# Antibody Fv design against a helix-turn-helix domain from Acidipropionibacterium jensenii

The target was a helix-turn-helix domain from Acidipropionibacterium jensenii, possibly one part of a larger protein.

Target sequence: MTAQREEFLRTEEASEYLGGIPSGSLRAWRHQRKGPKSFKLGGVVRYRKSDLDAWIAQQYETSVVGDEVVTS

Starting antibody Fv: VH: QVQLQQPGAELVKPGASVKLSCKASGYPFLLSIMHWVKQRPGRGLEWIGRINTLFGFTKYNEKFKSKATLTVDKPSSTAYMQLSSLTSEDSAVYYCARSEIRLVYSMDYWGQGTTVTVSS VL: QAVVTQESALTTSPGETVTLTCRSSTGAVTTSDKANWVQEKPDHLFTGLIGGTSNRFPGVPARFSGSLIGNKAALTITGAQTEDEAIYFCALGHDFIWVFGGGTKLTVL

Backbone model:
Amino acid sequence: MTAQREEFLRTEEASEYLGGIPSGSLRAWRHQRKGPKSFKLGGVVRYRKSDLDAWIAQQYETSVVGDEVVTS
Amino acid sequence: QVQLQQPGAELVKPGASVKLSCKASGYPFLLSIMHWVKQRPGRGLEWIGRINTLFGFTKYNEKFKSKATLTVDKPSSTAYMQLSSLTSEDSAVYYCARSEIRLVYSMDYWGQGTTVTVSS
Amino acid sequence: QAVVTQESALTTSPGETVTLTCRSSTGAVTTSDKANWVQEKPDHLFTGLIGGTSNRFPGVPARFSGSLIGNKAALTITGAQTEDEAIYFCALGHDFIWVFGGGTKLTVL
């Protein structure tokens, strides 16, 4: 297994990493205290890749078990 | 085993619409992106657009925004592309290709294509 | 929109190393273009080989490698085999839109 470096993504990069979720949706979710965990580094919103991975896995699990997606 | 199953052919009339299917199996469909690609003889490949199968967000090549509409049916693991207002320029082979959700720019598995023929 | 240019045809022999290139009209190809390489064999059989410039997909033979060379994306086949005779397309992801090259017909004699 190749060692995985922790990488911090800006909102536009996180949008791409999550399969094209619009940056506007990510920003709105952050404002609503929803969506993937985020933090500020030097005044810029950042996403940790490991937190994005965990979040998408949770969204997938909710969609597979439930009949419909209820969160965003 | 990853498979993307497409119908072999569609014969349609000018001005009509057609809805092309791409049934996925052998992988977690909702952790993926489905791309659609057009191939005409001698004209290479054109990327039409993609859809995030979990959330339904789409991105289109500007050339195809008024021509193509991408959707998914989650229960059947099937992606769809509707082509509207068909003309002879739409006669082509259309492929679906998947990528894993975190690798949206990686088209690893392709369907065998649907040949659309637009004729009067 | 960018134009992506590939060699139209290349000829190699079994056991030889051959490199296919992929140039963008807008400038040097970088890892941000996330170059993809796809193989087309007869009867519209498309198989992805490489994505994100250098990431070989599972099941793709190790003789295929991707890189950046001289401002272009490159697909290198180290020790070409007769079954590698095919058309190879590159695609560059620019501004979240893919642009395909015209394809390179590789002949293995």
């Amino acid at each position: 297994m190749t060692a995985q470096r922790e990488e911090f993504l800006r909102t536009e990069e996180a949008s791409e990493y999550l399969g094209g979720i619009p940056s506007g949706s990510l920003r709105a979710w952050r404002h609503q205290r929803k969506g993937p965990k985020s933090f500020k580094l030097g005044g810029v919103v950042r996403y940790r890749k490991s937190d994005l991975d965990a979040w998408i896995a949770q969204q997938y699990e909710t969609s597979v078990v439930g009949d419909e997606v209820v969160t965003s | 085993q990853v498979q993307l199953q497409q119908p072999g052919a569609e014969l349609v009339k000018p001005g009509a619409s057609v809805k092309l299917s791409c049934k996925a199996s052998g992988y977690p469909f909702l952790l993926s992106i489905m791309h659609w690609v057009k191939q005409r003889p001698g004209r290479g490949l054109e990327w039409i657009g993609r859809i995030n199968t979990l959330f339904g967000f789409t991105k289109y090549n500007e050339k195809f925004k008024s021509k193509a509409t991408l959707t998914v049916d989650k229960p059947s693991s099937t992606a769809y592309m509707q082509l509207s207002s068909l003309t002879s320029e739409d006669s082509a082979v259309y492929y679906c290709a998947r990528s894993e959700i975190r690798l949206v720019y990686s088209m690893d598995y392709w369907g065998q294509g649907t040949t659309v023929t637009v004729s009067s | 929109q960018a134009v992506v240019t590939q060699e139209s045809a290349l000829t190699t022999s079994p056991g030889e190393t051959v490199t296919l290139t992929c140039r963008s009209s807008t400038g040097a190809v970088t890892t941000s273009d996330k170059a993809n390489w796809v193989q087309e064999k007869p009867d519209h059989l498309f198989t992805g080989l490489i994505g994100g410039t250098s990431n070989r997909f599972p099941g793709v033979p190790a003789r295929f490698s991707g890189s950046l060379i001289g401002n272009k994306a490159a697909l290198t086949i180290t020790g070409a085999q007769t079954e590698d005779e095919a058309i190879y397309f590159c695609a560059l992801g620019h501004d979240f839109i893919w642009v395909f090259g015209g394809g390179t017909k590789l002949t293995v004699l």

The site centred on a loop running from Gly19 to Pro22. Before it lay a helix carrying Glu16, Tyr17 and Leu18, and nearby was another bearing Asp53, Trp55, Ile56, Gln59 and Tyr60. Antibody residues are prefixed H: (heavy) or L: (light) and numbered sequentially along each chain, while target residues have no prefix.

All structures and binding outcomes described here came from computation, and none was measured. A script chose the mutations, and each mutant was built from and compared with the incumbent, the best design up to that point.

## The Gly19 loop and its flanks

H:p.Leu31Met/H:p.Phe57Glu decreased predicted affinity. In CDR-H2, H:Phe57 had rested against Ile21 and Pro22, whereas glutamate kept only Pro22. In CDR-H1, methionine retained the leucine's contact with Tyr60 and also reached Ile56, which H:Phe55 and H:Ile101 stopped touching. Placing a carboxylate beside a nonpolar patch was a plausible cost, although the two mutations were not separated.

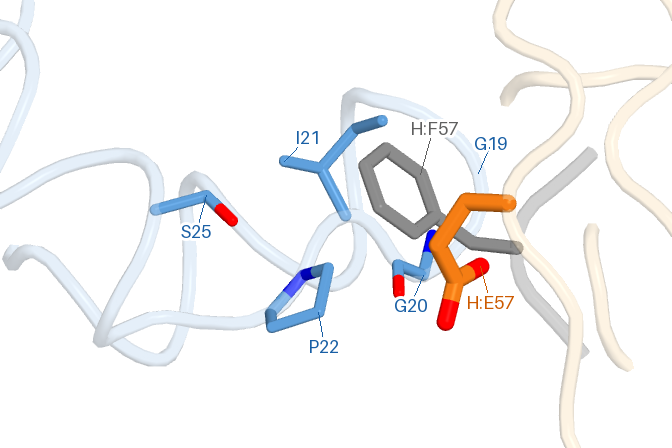
H:p.Phe57Glu near target residues Gly19 to Pro22 and Ser25, with the old side chain gray, the new one orange and the target's residues blue. Each close-up shows one of several predicted models, with close polar atoms joined by dashes; the text goes by what most predictions agree on, which may be fewer bonds.

The modelled interface improved with H:p.Ile33Val, and this mutant became the incumbent. Both side chains at this CDR-H1 position lay against Gly19. With valine, H:Val104 also met Gly19, and H:Arg102 formed a backbone-to-backbone hydrogen bond with Tyr17. Because glycine leaves its main chain exposed, trimming a methyl group may have let CDR-H3 settle closer to it.

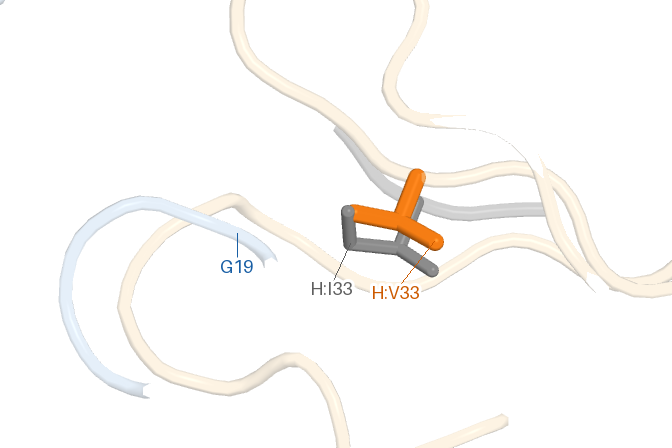
H:p.Ile33Val beside target Gly19.

H:p.Phe55Leu/H:p.Ile101Leu was predicted to destabilize the complex and was dropped. The ring of H:Phe55 in CDR-H2 had spanned Ile21, Trp55, Ile56 and Gln59, but leucine reached only Ile21 and Trp55. In CDR-H3, H:Leu101 kept Ile56 and lost Leu18, and the backbone bond between H:Arg102 and Tyr17 disappeared. Both replacements were still hydrophobic, which suggested that size and shape mattered here as well.

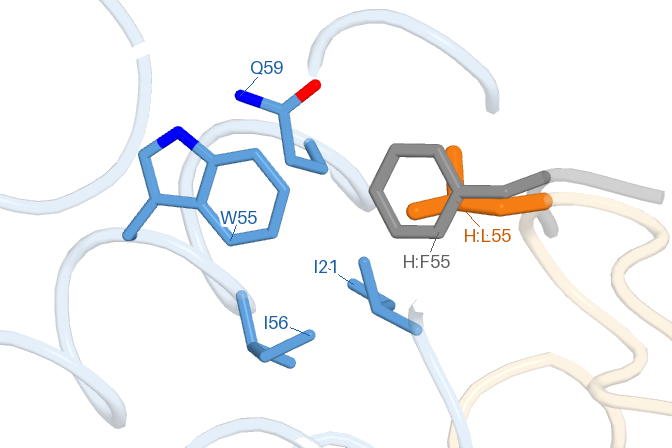
H:p.Phe55Leu among target residues Ile21, Trp55, Ile56 and Gln59.

H:p.Gly56Leu/H:p.Val104Pro was computed to be favorable, and both mutations were carried forward. H:56 in CDR-H2 had no lasting contact with the target as either residue. In CDR-H3, proline added Glu16 to the Gly19 contact that valine had made. H:Arg102 gained Ile56 while giving up its backbone bond to Tyr17, and H:Phe55 lost Ile56. Proline may have steadied the loop, though this pair alone could not assign the credit.

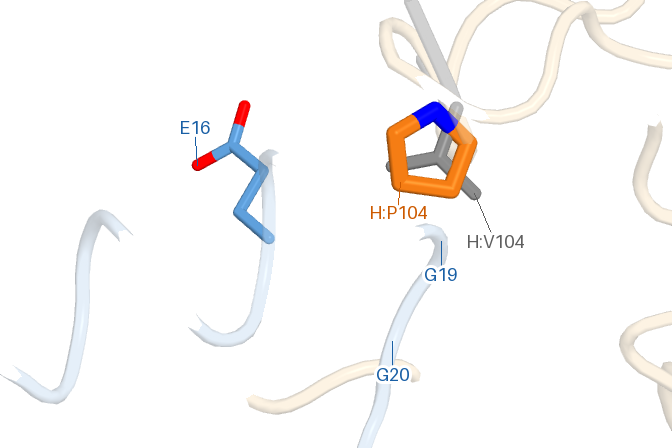
H:p.Val104Pro next to target residues Glu16, Gly19 and Gly20.

## The acidic residues Asp53 and Glu16

Predicted affinity fell sharply with H:p.Arg102Tyr. This CDR-H3 arginine had lain along Tyr17 and Ile56 and formed a salt bridge with Asp53. Tyrosine kept only Tyr17, and renewed contact between H:Phe55 and Ile56 did not compensate. As the sole mutation, it showed the position's importance in the model. The likely reason was that arginine offered both a long stem for packing and a positive tip for the carboxylate.

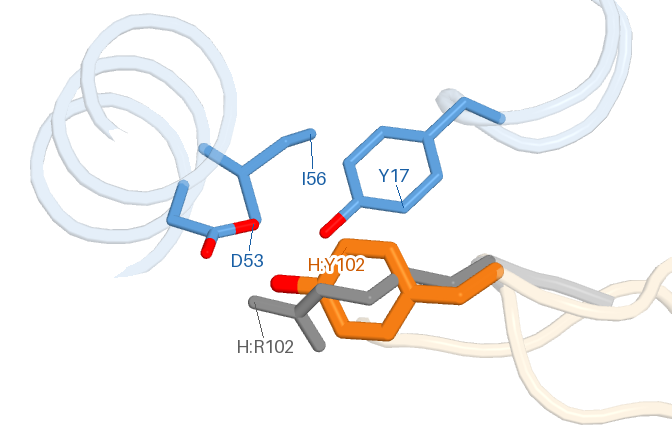
H:p.Arg102Tyr with target residues Tyr17, Asp53 and Ile56.

H:p.Leu31Glu/H:p.Pro104Arg/L:p.Lys34Glu was predicted to be severely damaging. The mutant could not be placed reliably on the target, so its contacts were unknown. In the incumbent, H:Leu31 touched Tyr60, H:Pro104 sat against Glu16 and Gly19, and L:Lys34 in CDR-L1 made a salt bridge with Glu16. Charge repulsion at L:34, crowding at H:104 and lost hydrophobic contact at H:31 were all possible causes.

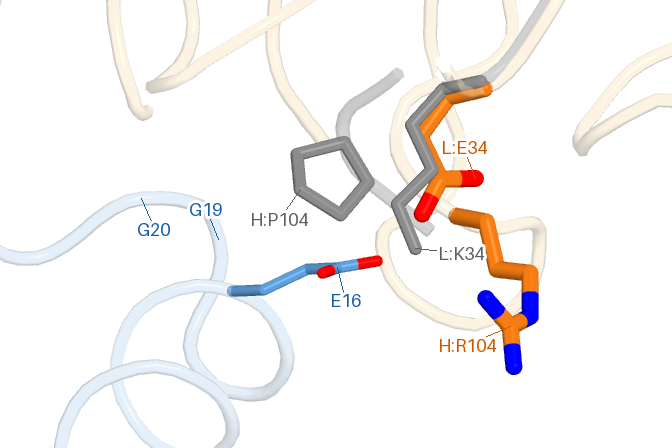
H:p.Pro104Arg/L:p.Lys34Glu, with the mutant laid onto the earlier design's pose near target residues Glu16, Gly19 and Gly20.

L:p.Phe96Lys was predicted to be tolerated, with no clear change, so the incumbent stayed. This CDR-L3 phenylalanine had only grazed Ser15 and Glu16, and lysine merely brushed Ser15. Such a marginal position apparently had little packing to lose.

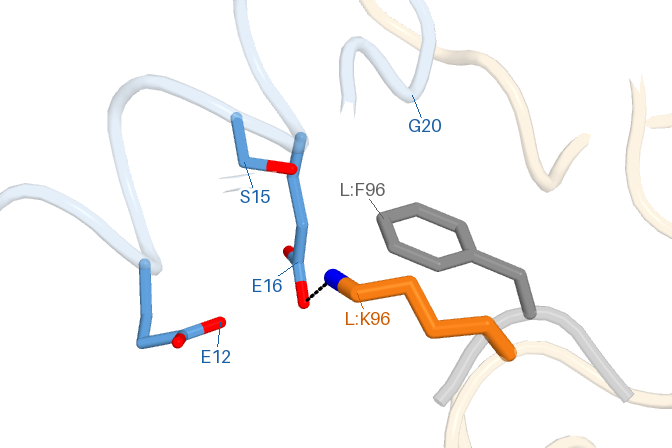
L:p.Phe96Lys near target residues Glu12, Ser15, Glu16 and Gly20.

## The Tyr60 edge and the CDR-H3 contacts

The modelled interface deteriorated greatly with H:p.Leu30Val/H:p.Arg50Trp/H:p.Leu54Gly. Valine at H:30 in CDR-H1 weakened the leucine's contacts with Tyr60 and Ser63, and glycine at H:54 in CDR-H2 gave up Gln59 and Tyr60. Tryptophan pressed against Gly20, where H:Arg50 had only skimmed the loop. New contacts from H:Pro28 to Tyr60, H:Leu31 to Ile56 and H:Phe55 to Trp29 were not enough. Shortening both leucines probably uncovered this edge, but the bulky tryptophan could also have been responsible.

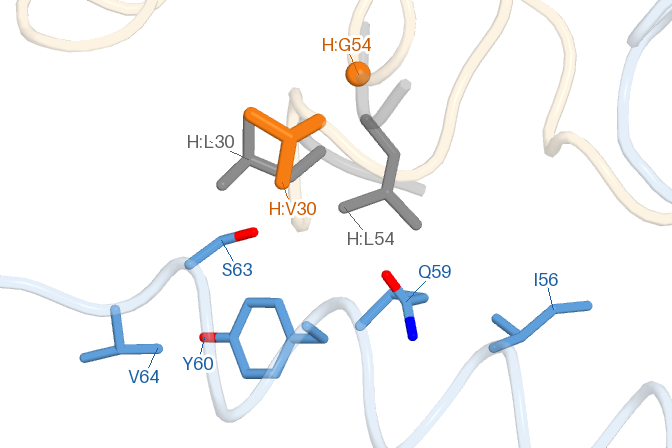
H:p.Leu30Val/H:p.Leu54Gly beside target residues Ile56, Gln59, Tyr60, Ser63 and Val64.

H:p.Ile101Ser/H:p.Tyr105Asn was computed to be strongly unfavorable. Serine preserved the backbone hydrogen bond from H:101 to Gly19 but lost the packing against Leu18. At H:105, also in CDR-H3, asparagine hydrogen-bonded to Glu16 in place of the ring's packing. Contact with Ile56 passed from H:Arg102 to H:Phe55. Small polar groups seemed poor substitutes for nonpolar surface, perhaps because an exposed hydrogen bond must compete with water.

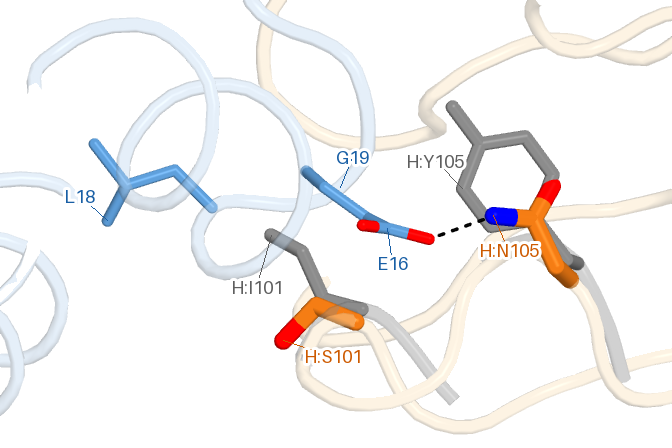
H:p.Ile101Ser/H:p.Tyr105Asn with target residues Glu16, Leu18 and Gly19.

Predicted affinity increased with H:p.Leu103Thr/H:p.Tyr105Phe, which became the incumbent. Neither residue at H:103 in CDR-H3 engaged the target consistently, and phenylalanine lay against Glu16 as tyrosine had, so the hydroxyl appeared dispensable. The framework residue H:Pro75 also came to touch Val65. These small differences did not clearly explain the gain or show which mutation produced it.

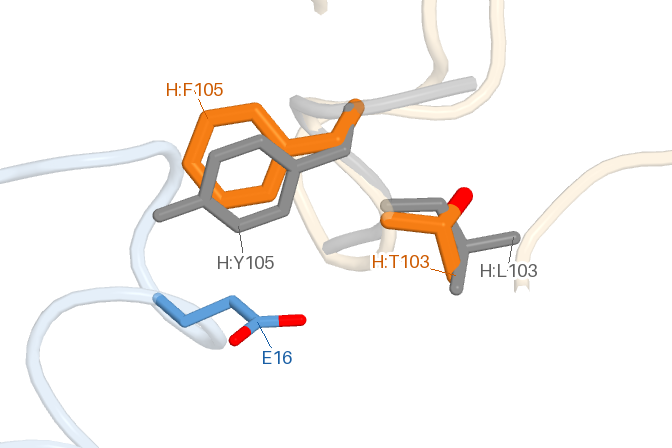
H:p.Tyr105Phe/H:p.Leu103Thr with target Glu16.

On its own, H:p.Ile101Val was predicted to destabilize the complex, and isoleucine was kept. Valine still touched Leu18, but its backbone bond to Gly19 was missing. H:Arg102 exchanged its Ile56 contact for a backbone bond to Tyr17, H:Phe55 regained Ile56, H:Pro28 met Tyr60, and H:Pro75 left Val65. Together with the leucine and serine mutants, this suggested that isoleucine's particular shape let the loop engage Leu18 and Gly19 at once.

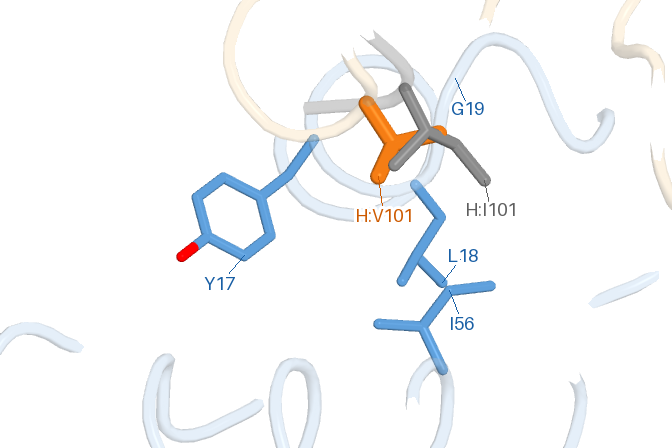
H:p.Ile101Val among target residues Tyr17, Leu18, Gly19 and Ile56.

H:p.Leu31Pro/H:p.Arg102Pro/H:p.Phe105Trp caused a large decrease in predicted affinity. H:Pro31 kept Tyr60 and added Ile56, while H:Trp105 stayed against Glu16. H:Pro102 still touched Tyr17 but lacked arginine's hydrogen bond to it, the Ile56 contact and the Asp53 salt bridge. H:Ile101 now touched Gly19 without bonding to it, L:Lys34 lost its bridge to Glu16, and H:Leu30 left Ser63. Given the tyrosine result at H:102, removal of the arginine was the leading suspect, although the other mutations may have contributed.

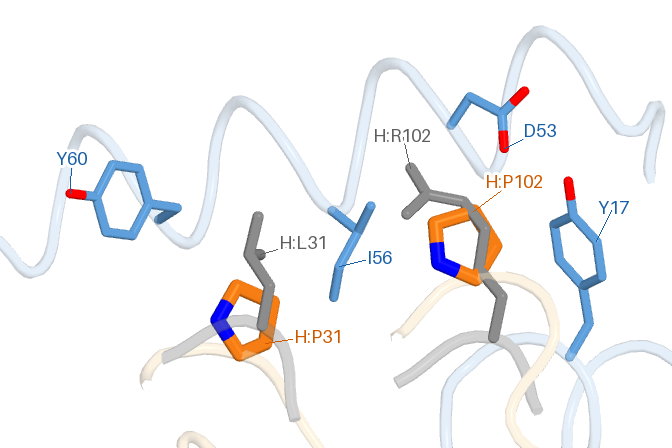
H:p.Arg102Pro/H:p.Leu31Pro near target residues Tyr17, Asp53, Ile56 and Tyr60.

## The Glu12 rim and the contacts around the loop

H:p.Thr53Val/L:p.Asp33Asn/L:p.Phe96Lys was predicted to be advantageous, and all three mutations entered the incumbent. H:53 in CDR-H2 and L:33 in CDR-L1 stayed clear of the target before and after. L:Lys96 formed a salt bridge with Glu12, where phenylalanine had been making no sustained contact. The bridge was the visible change, but the same lysine had been neutral earlier. Removing a negative charge near an acidic helix, or altering the shape of CDR-H2, could have mattered instead.

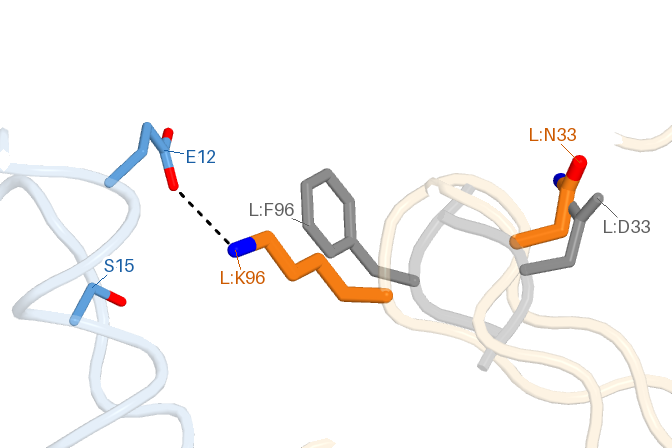
L:p.Phe96Lys/L:p.Asp33Asn with target residues Glu12 and Ser15.

The reversion H:p.Pro104Val was computed to be unfavorable, so proline stayed. Both residues touched Glu16 and Gly19, and the contacts therefore did not explain the difference. This single mutation did show that proline itself was preferred, possibly because its ring held CDR-H3 in a suitable conformation.

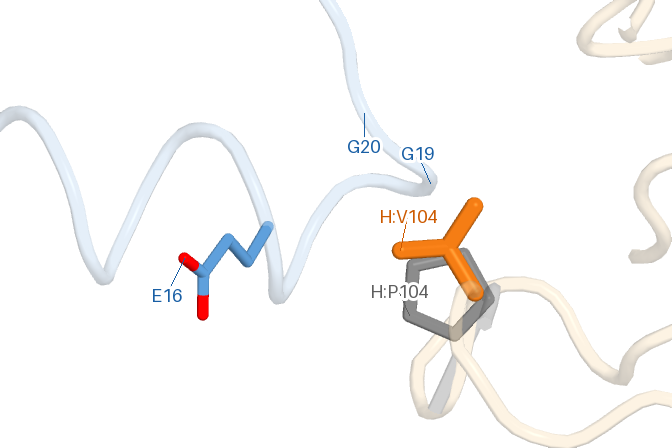
H:p.Pro104Val beside target residues Glu16, Gly19 and Gly20.

With H:p.Phe57Leu/H:p.Pro104Thr, the modelled interface deteriorated markedly. H:Phe57 had covered Ile21, Pro22 and Trp29, of which leucine retained only Ile21. Threonine at H:104 lost Gly19 and made just glancing contact with Glu16. As with glutamate at H:57, part of the patch was left uncovered, suggesting a need for a broad ring, though losing the proline probably added to the cost.

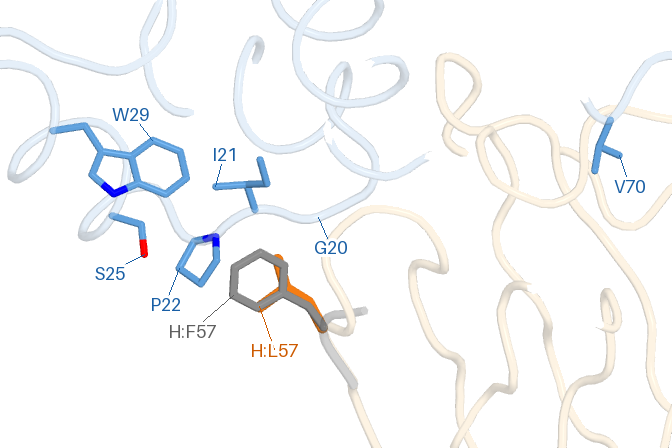
H:p.Phe57Leu near target residues Gly20, Ile21, Pro22, Ser25 and Trp29.

L:p.Lys96Gly left predicted affinity essentially unchanged, and the incumbent was retained. Glycine removed the Glu12 salt bridge and made no replacement contact. The bridge thus seemed to be worth little, as is common for ion pairs exposed to solvent. This pointed to H:Val53, L:Asn33 or both as the likelier source of the earlier gain.

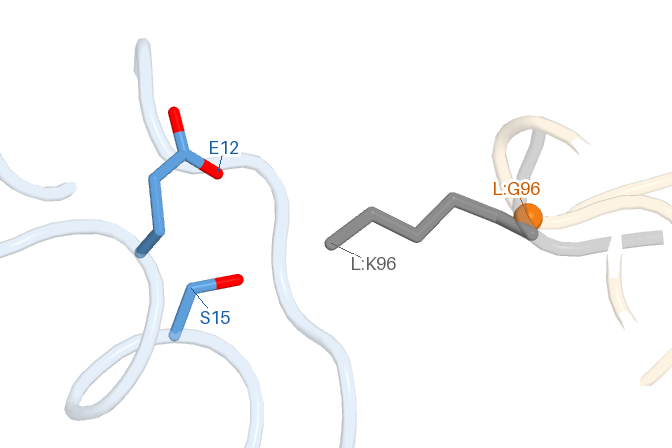
L:p.Lys96Gly with target residues Glu12 and Ser15.

H:p.Leu54Val/H:p.Pro104Lys was predicted to destabilize the complex substantially and was not adopted. Valine lost the leucine's contact with Gln59 and only brushed Ser63, while lysine engaged neither Glu16 nor Gly19. H:Ile101 lost its backbone bond to Gly19 but packed against Gly19 and Ile56, and the hydrogen bond from H:Arg102 to Tyr17 gave way to one between their backbones. A positive charge near Glu16 was evidently no guarantee of pairing, though either mutation could have driven the loss.

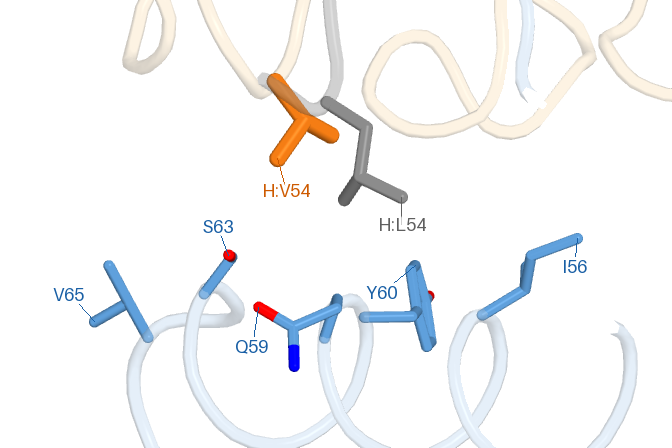
H:p.Leu54Val near target residues Ile56, Gln59, Tyr60, Ser63 and Val65.

## The complex as a whole

The best design overall carried H:p.Ile33Val/H:p.Thr53Val/H:p.Gly56Leu/H:p.Leu103Thr/H:p.Val104Pro/H:p.Tyr105Phe/L:p.Asp33Asn/L:p.Phe96Lys. Its predicted affinity was far higher than that of the starting Fv, and its interface was modelled with confidence.

Final antibody Fv: VH: QVQLQQPGAELVKPGASVKLSCKASGYPFLLSVMHWVKQRPGRGLEWIGRINVLFLFTKYNEKFKSKATLTVDKPSSTAYMQLSSLTSEDSAVYYCARSEIRTPFSMDYWGQGTTVTVSS VL: QAVVTQESALTTSPGETVTLTCRSSTGAVTTSNKANWVQEKPDHLFTGLIGGTSNRFPGVPARFSGSLIGNKAALTITGAQTEDEAIYFCALGHDKIWVFGGGTKLTVL

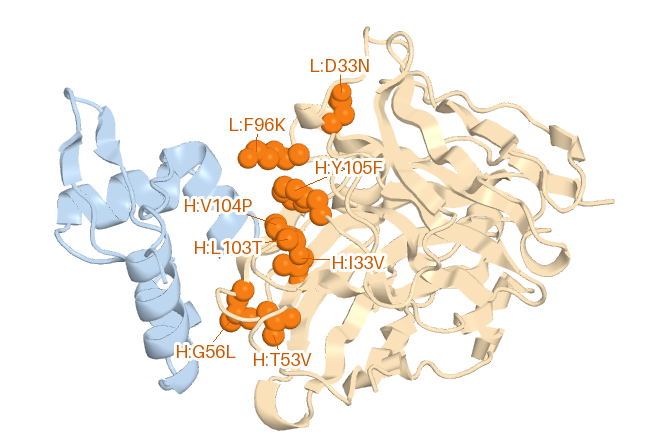
The whole final complex, with the target pale blue, the binder pale orange and the side chains that differ from the start shown as orange spheres.

## What the target wants from a binder

The predictions favored compact, well-fitted residues around Gly19, with valine at H:33, proline at H:104 and isoleucine at H:101 to reach Leu18. Hydrogen bonds from H:Asn52 and H:Ile101 engaged the target backbone there, although H:Asn52 was never varied. Arginine was strongly preferred at H:102, where it linked Tyr17, Ile56 and Asp53. Each of these side-chain preferences was supported by a single mutation.

On evidence from combined mutations, the predictions also favored phenylalanines at H:55 and H:57 over the nonpolar surface of Ile21, Pro22, Trp29 and Trp55, and leucines at H:30, H:31 and H:54 along Gln59 and Tyr60. Glu16 was best served by phenylalanine at H:105 and lysine at L:34. L:96 was permissive, despite its salt bridge to Glu12.

The models argued against replacing H:Arg102, shrinking the hydrophobic side chains that covered the site, putting long charged or polar residues at H:104, and placing acids against Glu16 or the nonpolar patches.